# Nanobody variants against a helical AAA ATPase sequence

The starting design was a nanobody (VHH) of 116 residues that could not be placed with confidence on its target, a sequence from an AAA ATPase that may represent a single domain. All structures described here were computer models, and the binding outcomes were predicted from them rather than measured.

Target sequence: MRNNPCKTELKVARSQRNKLRTMSAKLKEMSCEWDGLSGWLETESEQLAESIDRHLEALEDQIREWSEGTDNREGY

Starting design: QLQLVESGGGLVQAGGSLRLSCTASGSTNEMGWFRQGPGKEREFVAVIWVKDGSTYYVDSVKGRFTISRDNAKNTLYLQMNSLKSEDTAVYYCAAWVLGRRATRYWGKGTRVTVSS

Structure prediction before any mutation:
Amino acid sequence: MRNNPCKTELKVARSQRNKLRTMSAKLKEMSCEWDGLSGWLETESEQLAESIDRHLEALEDQIREWSEGTDNREGY
Amino acid sequence: QLQLVESGGGLVQAGGSLRLSCTASGSTNEMGWFRQGPGKEREFVAVIWVKDGSTYYVDSVKGRFTISRDNAKNTLYLQMNSLKSEDTAVYYCAAWVLGRRATRYWGKGTRVTVSS
Repeated sequence: MRNNPCKTELKVARSQRNKLRTMSAKLKEMSCEWDGLSGWLETESEQLAESIDRHLEALEDQIREWSEGTDNREGY
Repeated sequence: QLQLVESGGGLVQAGGSLRLSCTASGSTNEMGWFRQGPGKEREFVAVIWVKDGSTYYVDSVKGRFTISRDNAKNTLYLQMNSLKSEDTAVYYCAAWVLGRRATRYWGKGTRVTVSS
């Protein structure tokens, strides 16, 4: 059994990843509701989902590093 | 450009099952399914995140549909069980590539008809 010094960070990060994934998927669903009604609001919903997906890529990298007991970023 | 090729659509009786496939020509960050029923707006169905296989479904298909992916084949699946007439639609594969600018790609669609 491994005693990971980052277990608190991992718990928070994994919980936020799950929530952010749900939000991104909901924004993709919401974008469809604007189809045929507002191209601008359709695009805004897609752009919000895109921004969340970009954050999720960085969060996945951080989760991987903490899971392996490494942190390539300056810690506090 | 990324290409998406769907297959597996057809005619099926209510209560039946069908599996859709979608093969991508390259790497993707996310893949998913949308559908458009007769006289209806396009609607989101499900998405899978390629990196860890996490999934999300619209409420109307939860427990009946399963999205999955074969990473070695770059192939997305949608297993559709307990089909209902309201599942009749053209099903579209979608993929997201998150480079410097995120890009969403669509397949041509595959038709699913559920007869009562």

Residues were numbered sequentially along each chain, without an antibody numbering scheme. All mutations were in the nanobody, and each mutant was compared with the working design, the best variant up to that point.

## 1. Glu30Arg, Tyr56Phe and Arg104Phe

Together, Glu30Arg, Tyr56Phe and Arg104Phe were predicted to diminish binding. They reversed one charge, removed a hydroxyl and replaced another charge with an aromatic ring. Neither design had a reliable placement, so no contact could explain the difference.

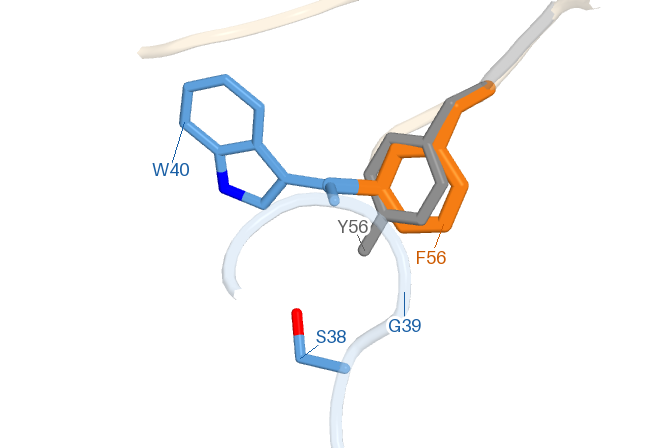
Overlay of Tyr56Phe near target Ser38, Gly39 and Trp40, with the old side chain gray, the new one orange and target residues blue. The close-ups each come from a single predicted structure, whose polar contacts are dashed; only those that persist from model to model count as bonds in the text.

## 2. Asn29Gly and Asp52Ala

Asn29Gly with Asp52Ala also diminished predicted binding. Both mutations stripped away polar groups, but the nanobody's position remained too uncertain to show what those groups had contributed.

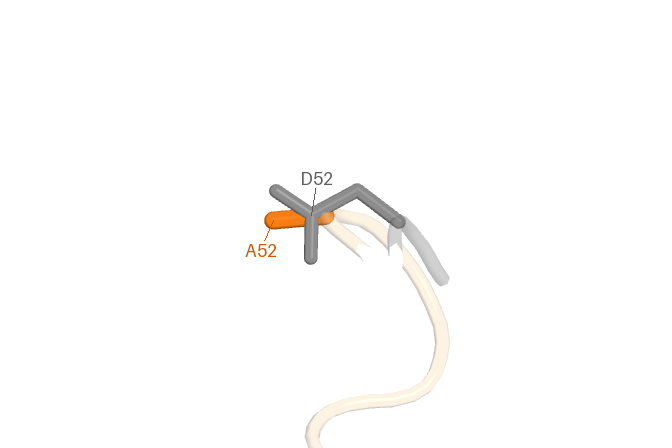
Overlay of Asp52Ala, with no target residue near enough to draw.

## 3. Trp96Gln

Trp96Gln, which exchanged a broad aromatic ring for a flexible amide, was predicted to diminish binding. Again there were no dependable contacts to interpret, and the starting design was retained.

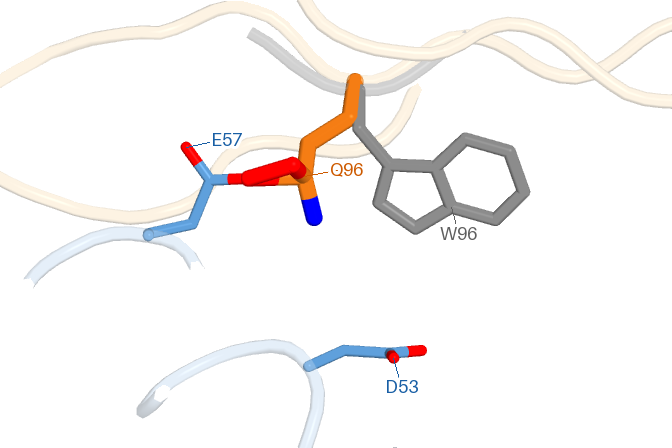
Overlay of Trp96Gln beside target Asp53 and Glu57.

## 4. Tyr56Gln and Arg101Tyr

The pair Tyr56Gln and Arg101Tyr was predicted to boost binding greatly, and this mutant became the working design. The nanobody now took a defined position, with its Gln56 resting against target Arg21 and Ala25 and its Tyr101 grazing target Arg54. A slimmer side chain at 56 may have fitted the helix better, or losing the charge at 101 may have eased repulsion from target Arg54. The two effects could not be separated.

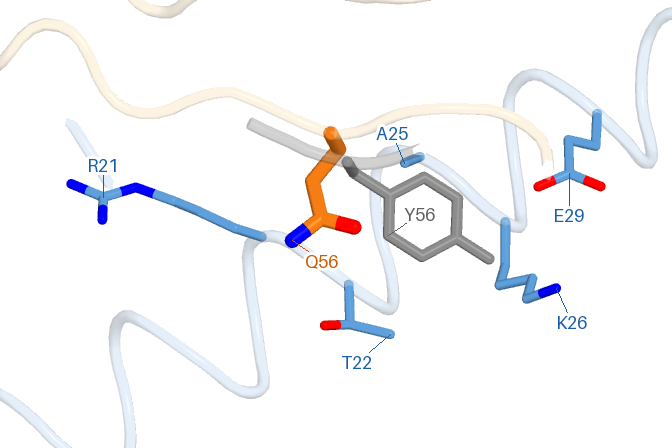
Tyr56Gln among target Arg21, Thr22, Ala25, Lys26 and Glu29.

## 5. Asn29Tyr and Trp49Gln

Combining Asn29Tyr with Trp49Gln sharply diminished predicted binding. Binder Asn29 had hydrogen-bonded to target Glu57, while binder Trp49 had lain against target Arg21 and Leu56 and hydrogen-bonded to Asp53. The mutant lacked a defined position, possibly through crowding at 29 or loss of the ring at 49.

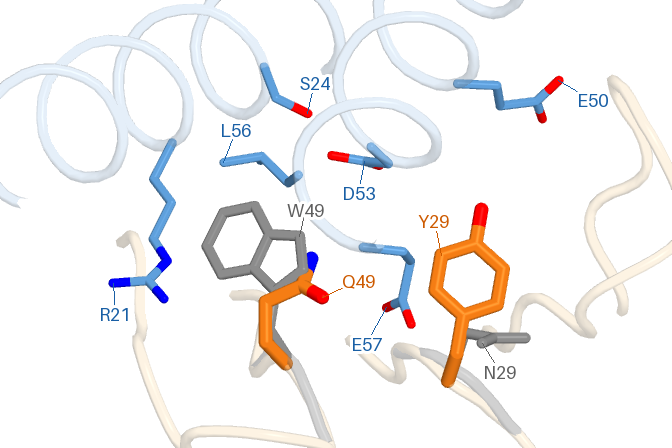
Asn29Tyr and Trp49Gln overlaid near target Arg21, Asp53, Leu56 and Glu57.

## 6. Arg100Lys

Arg100Lys left predicted binding essentially unchanged and was not kept. Binder Arg100 had made a backbone hydrogen bond with target Arg54, whereas lysine only brushed that residue. Arginine's particular side chain therefore seemed to matter little here.

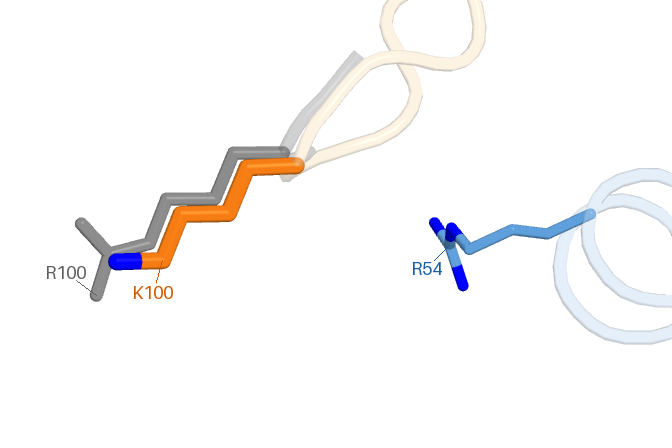
Arg100Lys next to target Arg54.

## 7. Trp49Asn and Asp52Gly

Trp49Asn and Asp52Gly were jointly predicted to diminish binding greatly. Binder Asp52 had formed salt bridges with target Arg17 and Arg21, despite lying near the like-charged Glu60. Both its carboxylate and the ring at 49 were now gone, depriving target Arg21 of two partners, and no reliable placement remained.

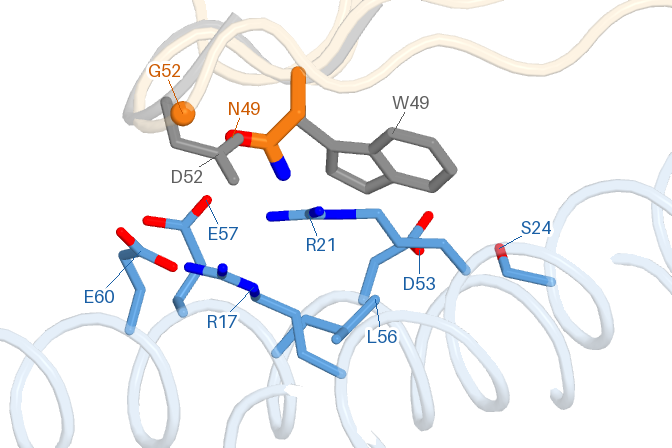
Trp49Asn and Asp52Gly overlaid near target Arg17, Arg21, Asp53, Leu56 and Glu60.

## 8. Glu30Tyr

On its own, Glu30Tyr markedly diminished predicted binding. Binder Glu30 had formed a salt bridge with target Lys28 while lying against the acidic Asp53. With tyrosine the complex became uncertain, perhaps because a bulky ring fitted poorly between these charged residues.

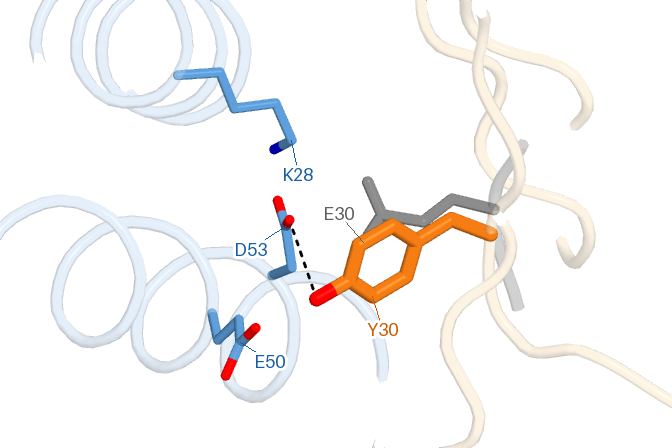
Glu30Tyr with target Lys28, Glu50 and Asp53.

## 9. Ala102Lys

Ala102Lys was predicted to diminish binding steeply. Alanine had sat against target Glu50, where a positive charge might seem attractive, yet the lysine mutant could not be confidently placed. The site probably lacked room for a long side chain.

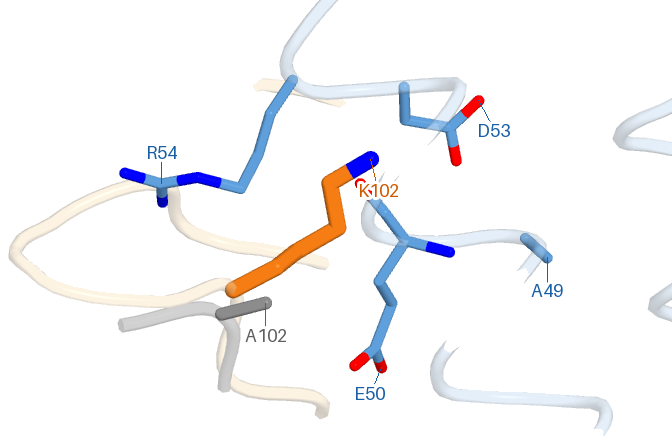
Overlay of Ala102Lys near target Ala49, Glu50, Asp53 and Arg54.

## 10. Asp52Lys, Tyr101Ala and Arg104Glu

With Asp52Lys, Tyr101Ala and Arg104Glu, predicted binding was greatly diminished and the pose became uncertain. In the previous arrangement, binder Lys52 would have faced target Arg17 and Arg21, and binder Glu104 would have faced target Glu46, turning salt bridges into repulsions. These reversals were likelier causes than losing the marginal contact at 101, although none was isolated.

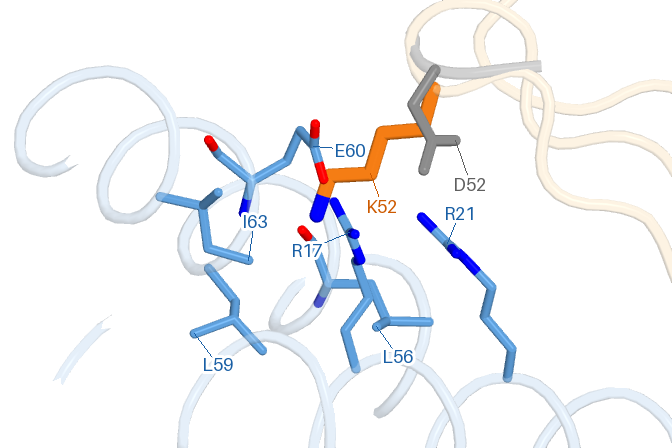
Overlay of Asp52Lys near target Arg17, Arg21 and Glu60.

## 11. Lys51Arg

Lys51Arg was predicted to boost binding and entered the working design. Like lysine, arginine formed salt bridges with target Glu57 and Asp61 and leaned on Glu60. It added a hydrogen bond to the main chain of target Glu57 and a backbone hydrogen bond with target Arg64. Its broad guanidinium group, rich in hydrogen-bond donors, apparently suited this acidic patch despite the nearby positive charge of Arg64.

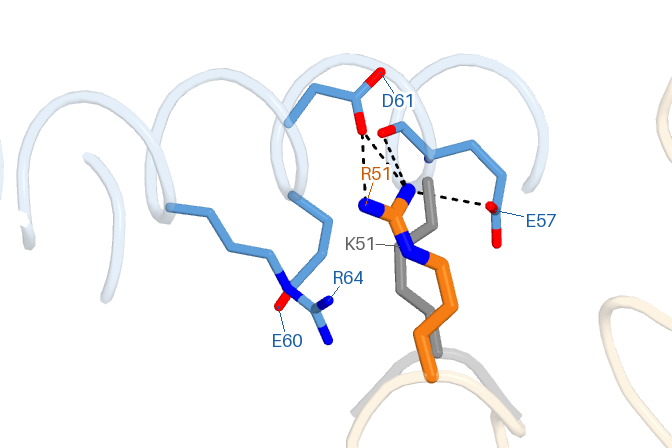
Lys51Arg among target Glu57, Glu60, Asp61 and Arg64.

## 12. Trp49Asn, Arg51Lys and Arg104Gln

Trp49Asn, Arg51Lys and Arg104Gln together diminished predicted binding severely. The mutant undid the preceding gain, removed the ring lying on target Arg21 and Leu56, and gave up the charge paired with target Glu46. Its position was unresolved, as was each mutation's share of the loss.

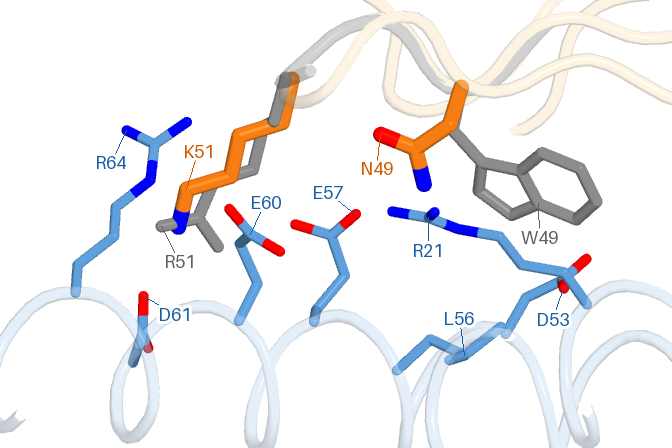
Arg51Lys and Trp49Asn overlaid near target Arg21, Leu56, Glu57 and Asp61.

## 13. Ser54Asp

Ser54Asp made no appreciable difference to predicted binding, so serine stayed. A hydrogen bond to target Arg21 became a salt bridge, and binder Ala102 gained contact with target Arg54. Losses elsewhere may have cancelled these gains: binder Trp49 no longer hydrogen-bonded to target Asp53 or lay against Leu56, and binder Arg51 lost its backbone bond with target Arg64.

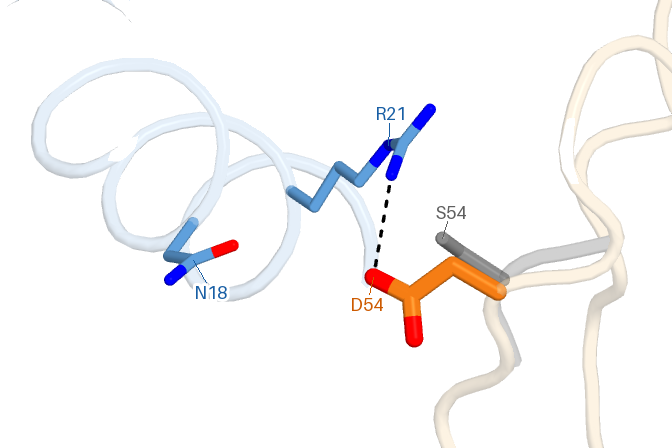
Ser54Asp beside target Asn18 and Arg21.

## 14. Asn29Arg and Glu30Asn

Asn29Arg paired with Glu30Asn was predicted to diminish binding greatly. The original residues had supplied a hydrogen bond to target Glu57 and a salt bridge to target Lys28. Arginine may have been too long for position 29 despite its complementary charge, but the mutant had no trustworthy pose to confirm this.

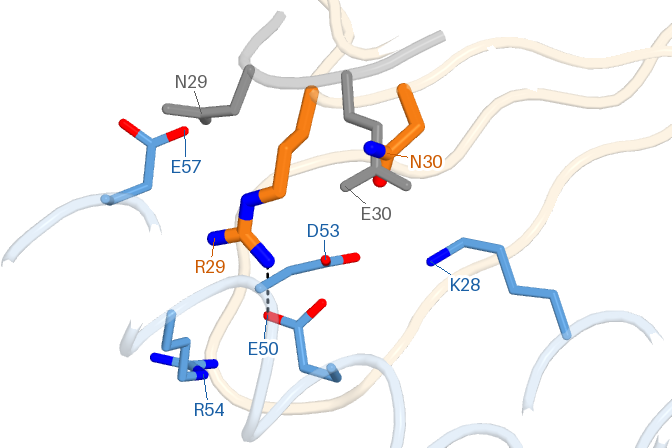
Asn29Arg and Glu30Asn with target Lys28, Asp53 and Glu57.

## 15. Trp49Asn, Arg51Ile and Gln56Tyr

Introducing Trp49Asn, Arg51Ile and Gln56Tyr strongly diminished predicted binding and left the placement in doubt. Isoleucine could not reproduce the salt bridges to target Glu57 and Asp61, the ring at 49 was again absent, and tyrosine returned where glutamine had met target Arg21 and Ala25. Any of these could have contributed.

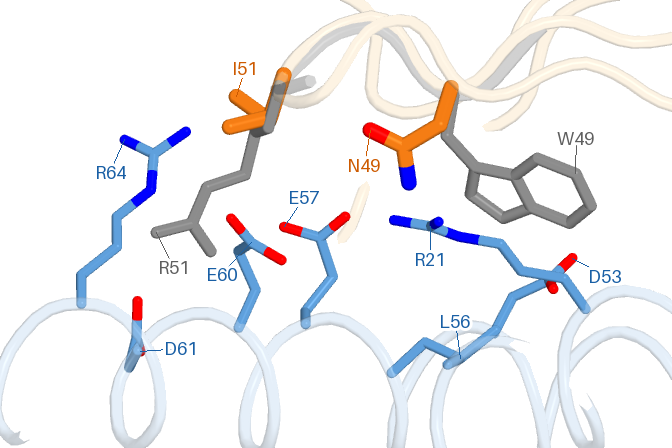
Arg51Ile and Trp49Asn overlaid near target Arg21, Leu56, Glu57 and Asp61.

## 16. Arg104Gln

Arg104Gln alone was predicted to diminish binding greatly. Binder Arg104 had rested on target Glu46 and formed a salt bridge with it, whereas neutral glutamine gave no settled complex. This suggested that the ion pair was an anchor, and that its loss could have sufficed to impair mutant 12.

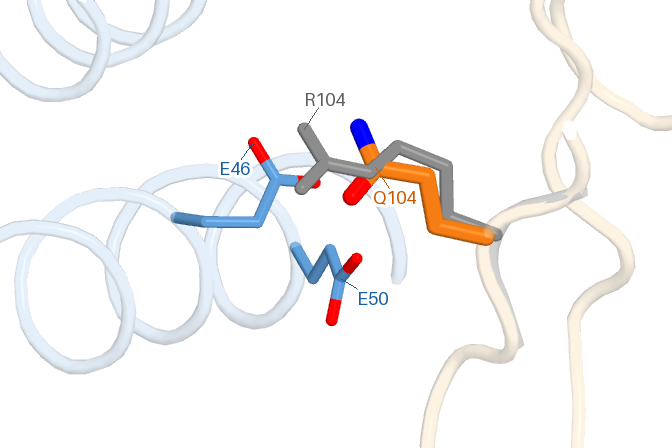
Overlay of Arg104Gln near target Glu46 and Glu50.

## 17. Glu30Gln and Arg51Gln

Glu30Gln with Arg51Gln sharply diminished predicted binding, although a defined pose survived. Binder Gln30 hydrogen-bonded to target Lys28 and Asp53, and binder Gln51 to target Asp61 and the Glu57 backbone. The salt bridges at both positions were gone, however, and binder Leu98 lost its packing against target Arg54. Neutral hydrogen bonds apparently did not make up for these combined losses.

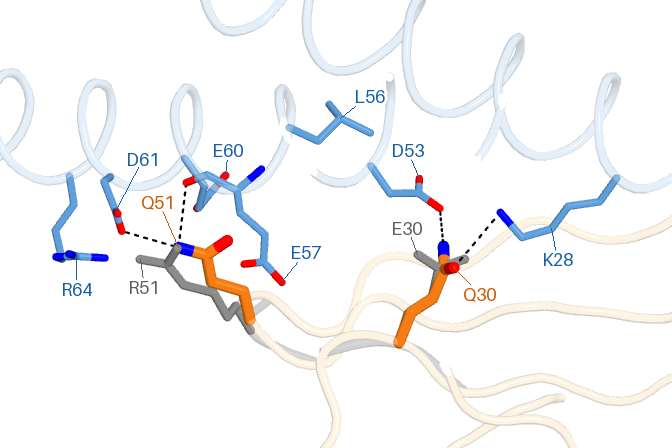
Arg51Gln and Glu30Gln with target Lys28, Asp53, Glu57 and Asp61.

## 18. Glu30Asn, Ser54Asp and Gln56Arg

Glu30Asn, Ser54Asp and Gln56Arg were together predicted to boost binding, and all three were kept. Binder Arg56 preserved the packing against target Arg21 and Ala25 and added hydrogen bonds to Thr22 and Asn18, including the latter's backbone. Salt bridges formed between binder Asp54 and target Arg21, and between binder Arg42 and target Glu42. Binder Asn30 only skimmed target Asp53, surrendering the bridge to target Lys28 but removing a close pairing of like charges.

Since Ser54Asp alone had been neutral, Arg56 was a plausible contributor, though it was never isolated. The tolerance of Asn30 here also pointed towards Asn29Arg as the liability in mutant 14.

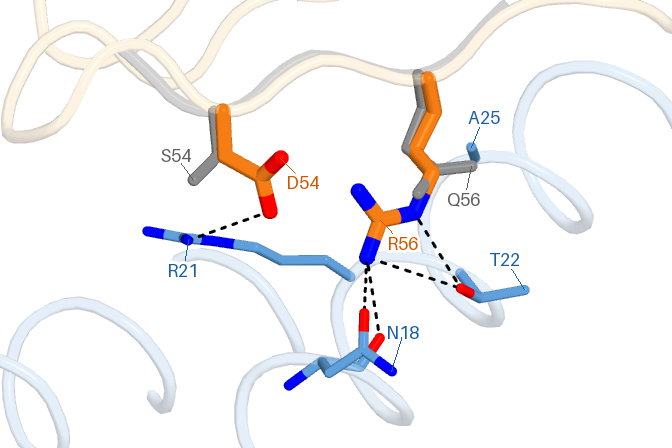
Gln56Arg and Ser54Asp beside target Asn18, Arg21, Thr22 and Ala25.

## The final design and the preferences of the target

Mutant 18 was the best overall and was predicted to bind far better than the starting design. It differed from that design by Glu30Asn, Lys51Arg, Ser54Asp, Tyr56Arg and Arg101Tyr, and its interface was modelled with confidence.

Final design: QLQLVESGGGLVQAGGSLRLSCTASGSTNNMGWFRQGPGKEREFVAVIWVRDGDTRYVDSVKGRFTISRDNAKNTLYLQMNSLKSEDTAVYYCAAWVLGRYATRYWGKGTRVTVSS

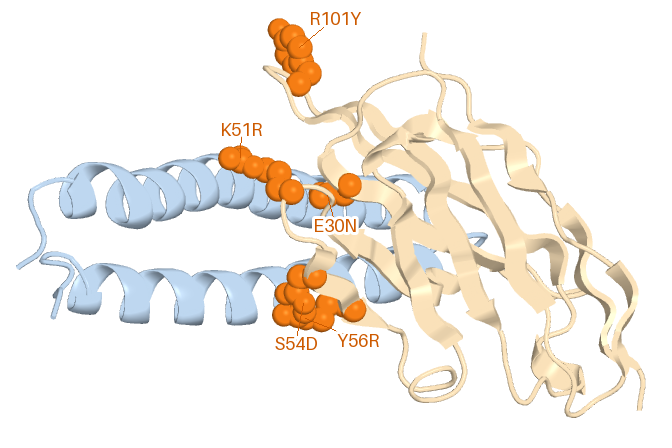
The final complex, with the target pale blue, the binder pale orange and side chains differing from the start as orange spheres.

The predictions favored a binder that matched this helical surface charge by charge. Single mutations supported arginine at binder position 104, opposite target Glu46, and at 51, opposite target Glu57 and Asp61. The target's basic Arg17 and Arg21 were met by binder Asp52, with either serine or aspartate acceptable at 54. Binder Trp49 spanned target Arg21, Asp53 and Leu56, binder Asn29 engaged target Glu57, and a long polar side chain at 56 lay along the helix. The evidence for positions 29, 49, 52 and 56 came only from combined mutations.

Packing completed the interface, with binder Phe44 on target Ala25, Lys28 and Glu29, binder Trp96 on target Lys28 and Glu50, and binder Leu98 on target Asp53 and Arg54. The predictions disfavored tyrosine at 30, lysine in place of the small Ala102, and loss of the positive charge at 104, as well as combinations that removed Trp49, Asp52 or the charge at 51. Complementary charges appeared to be favored only where the side chain also had room to fit.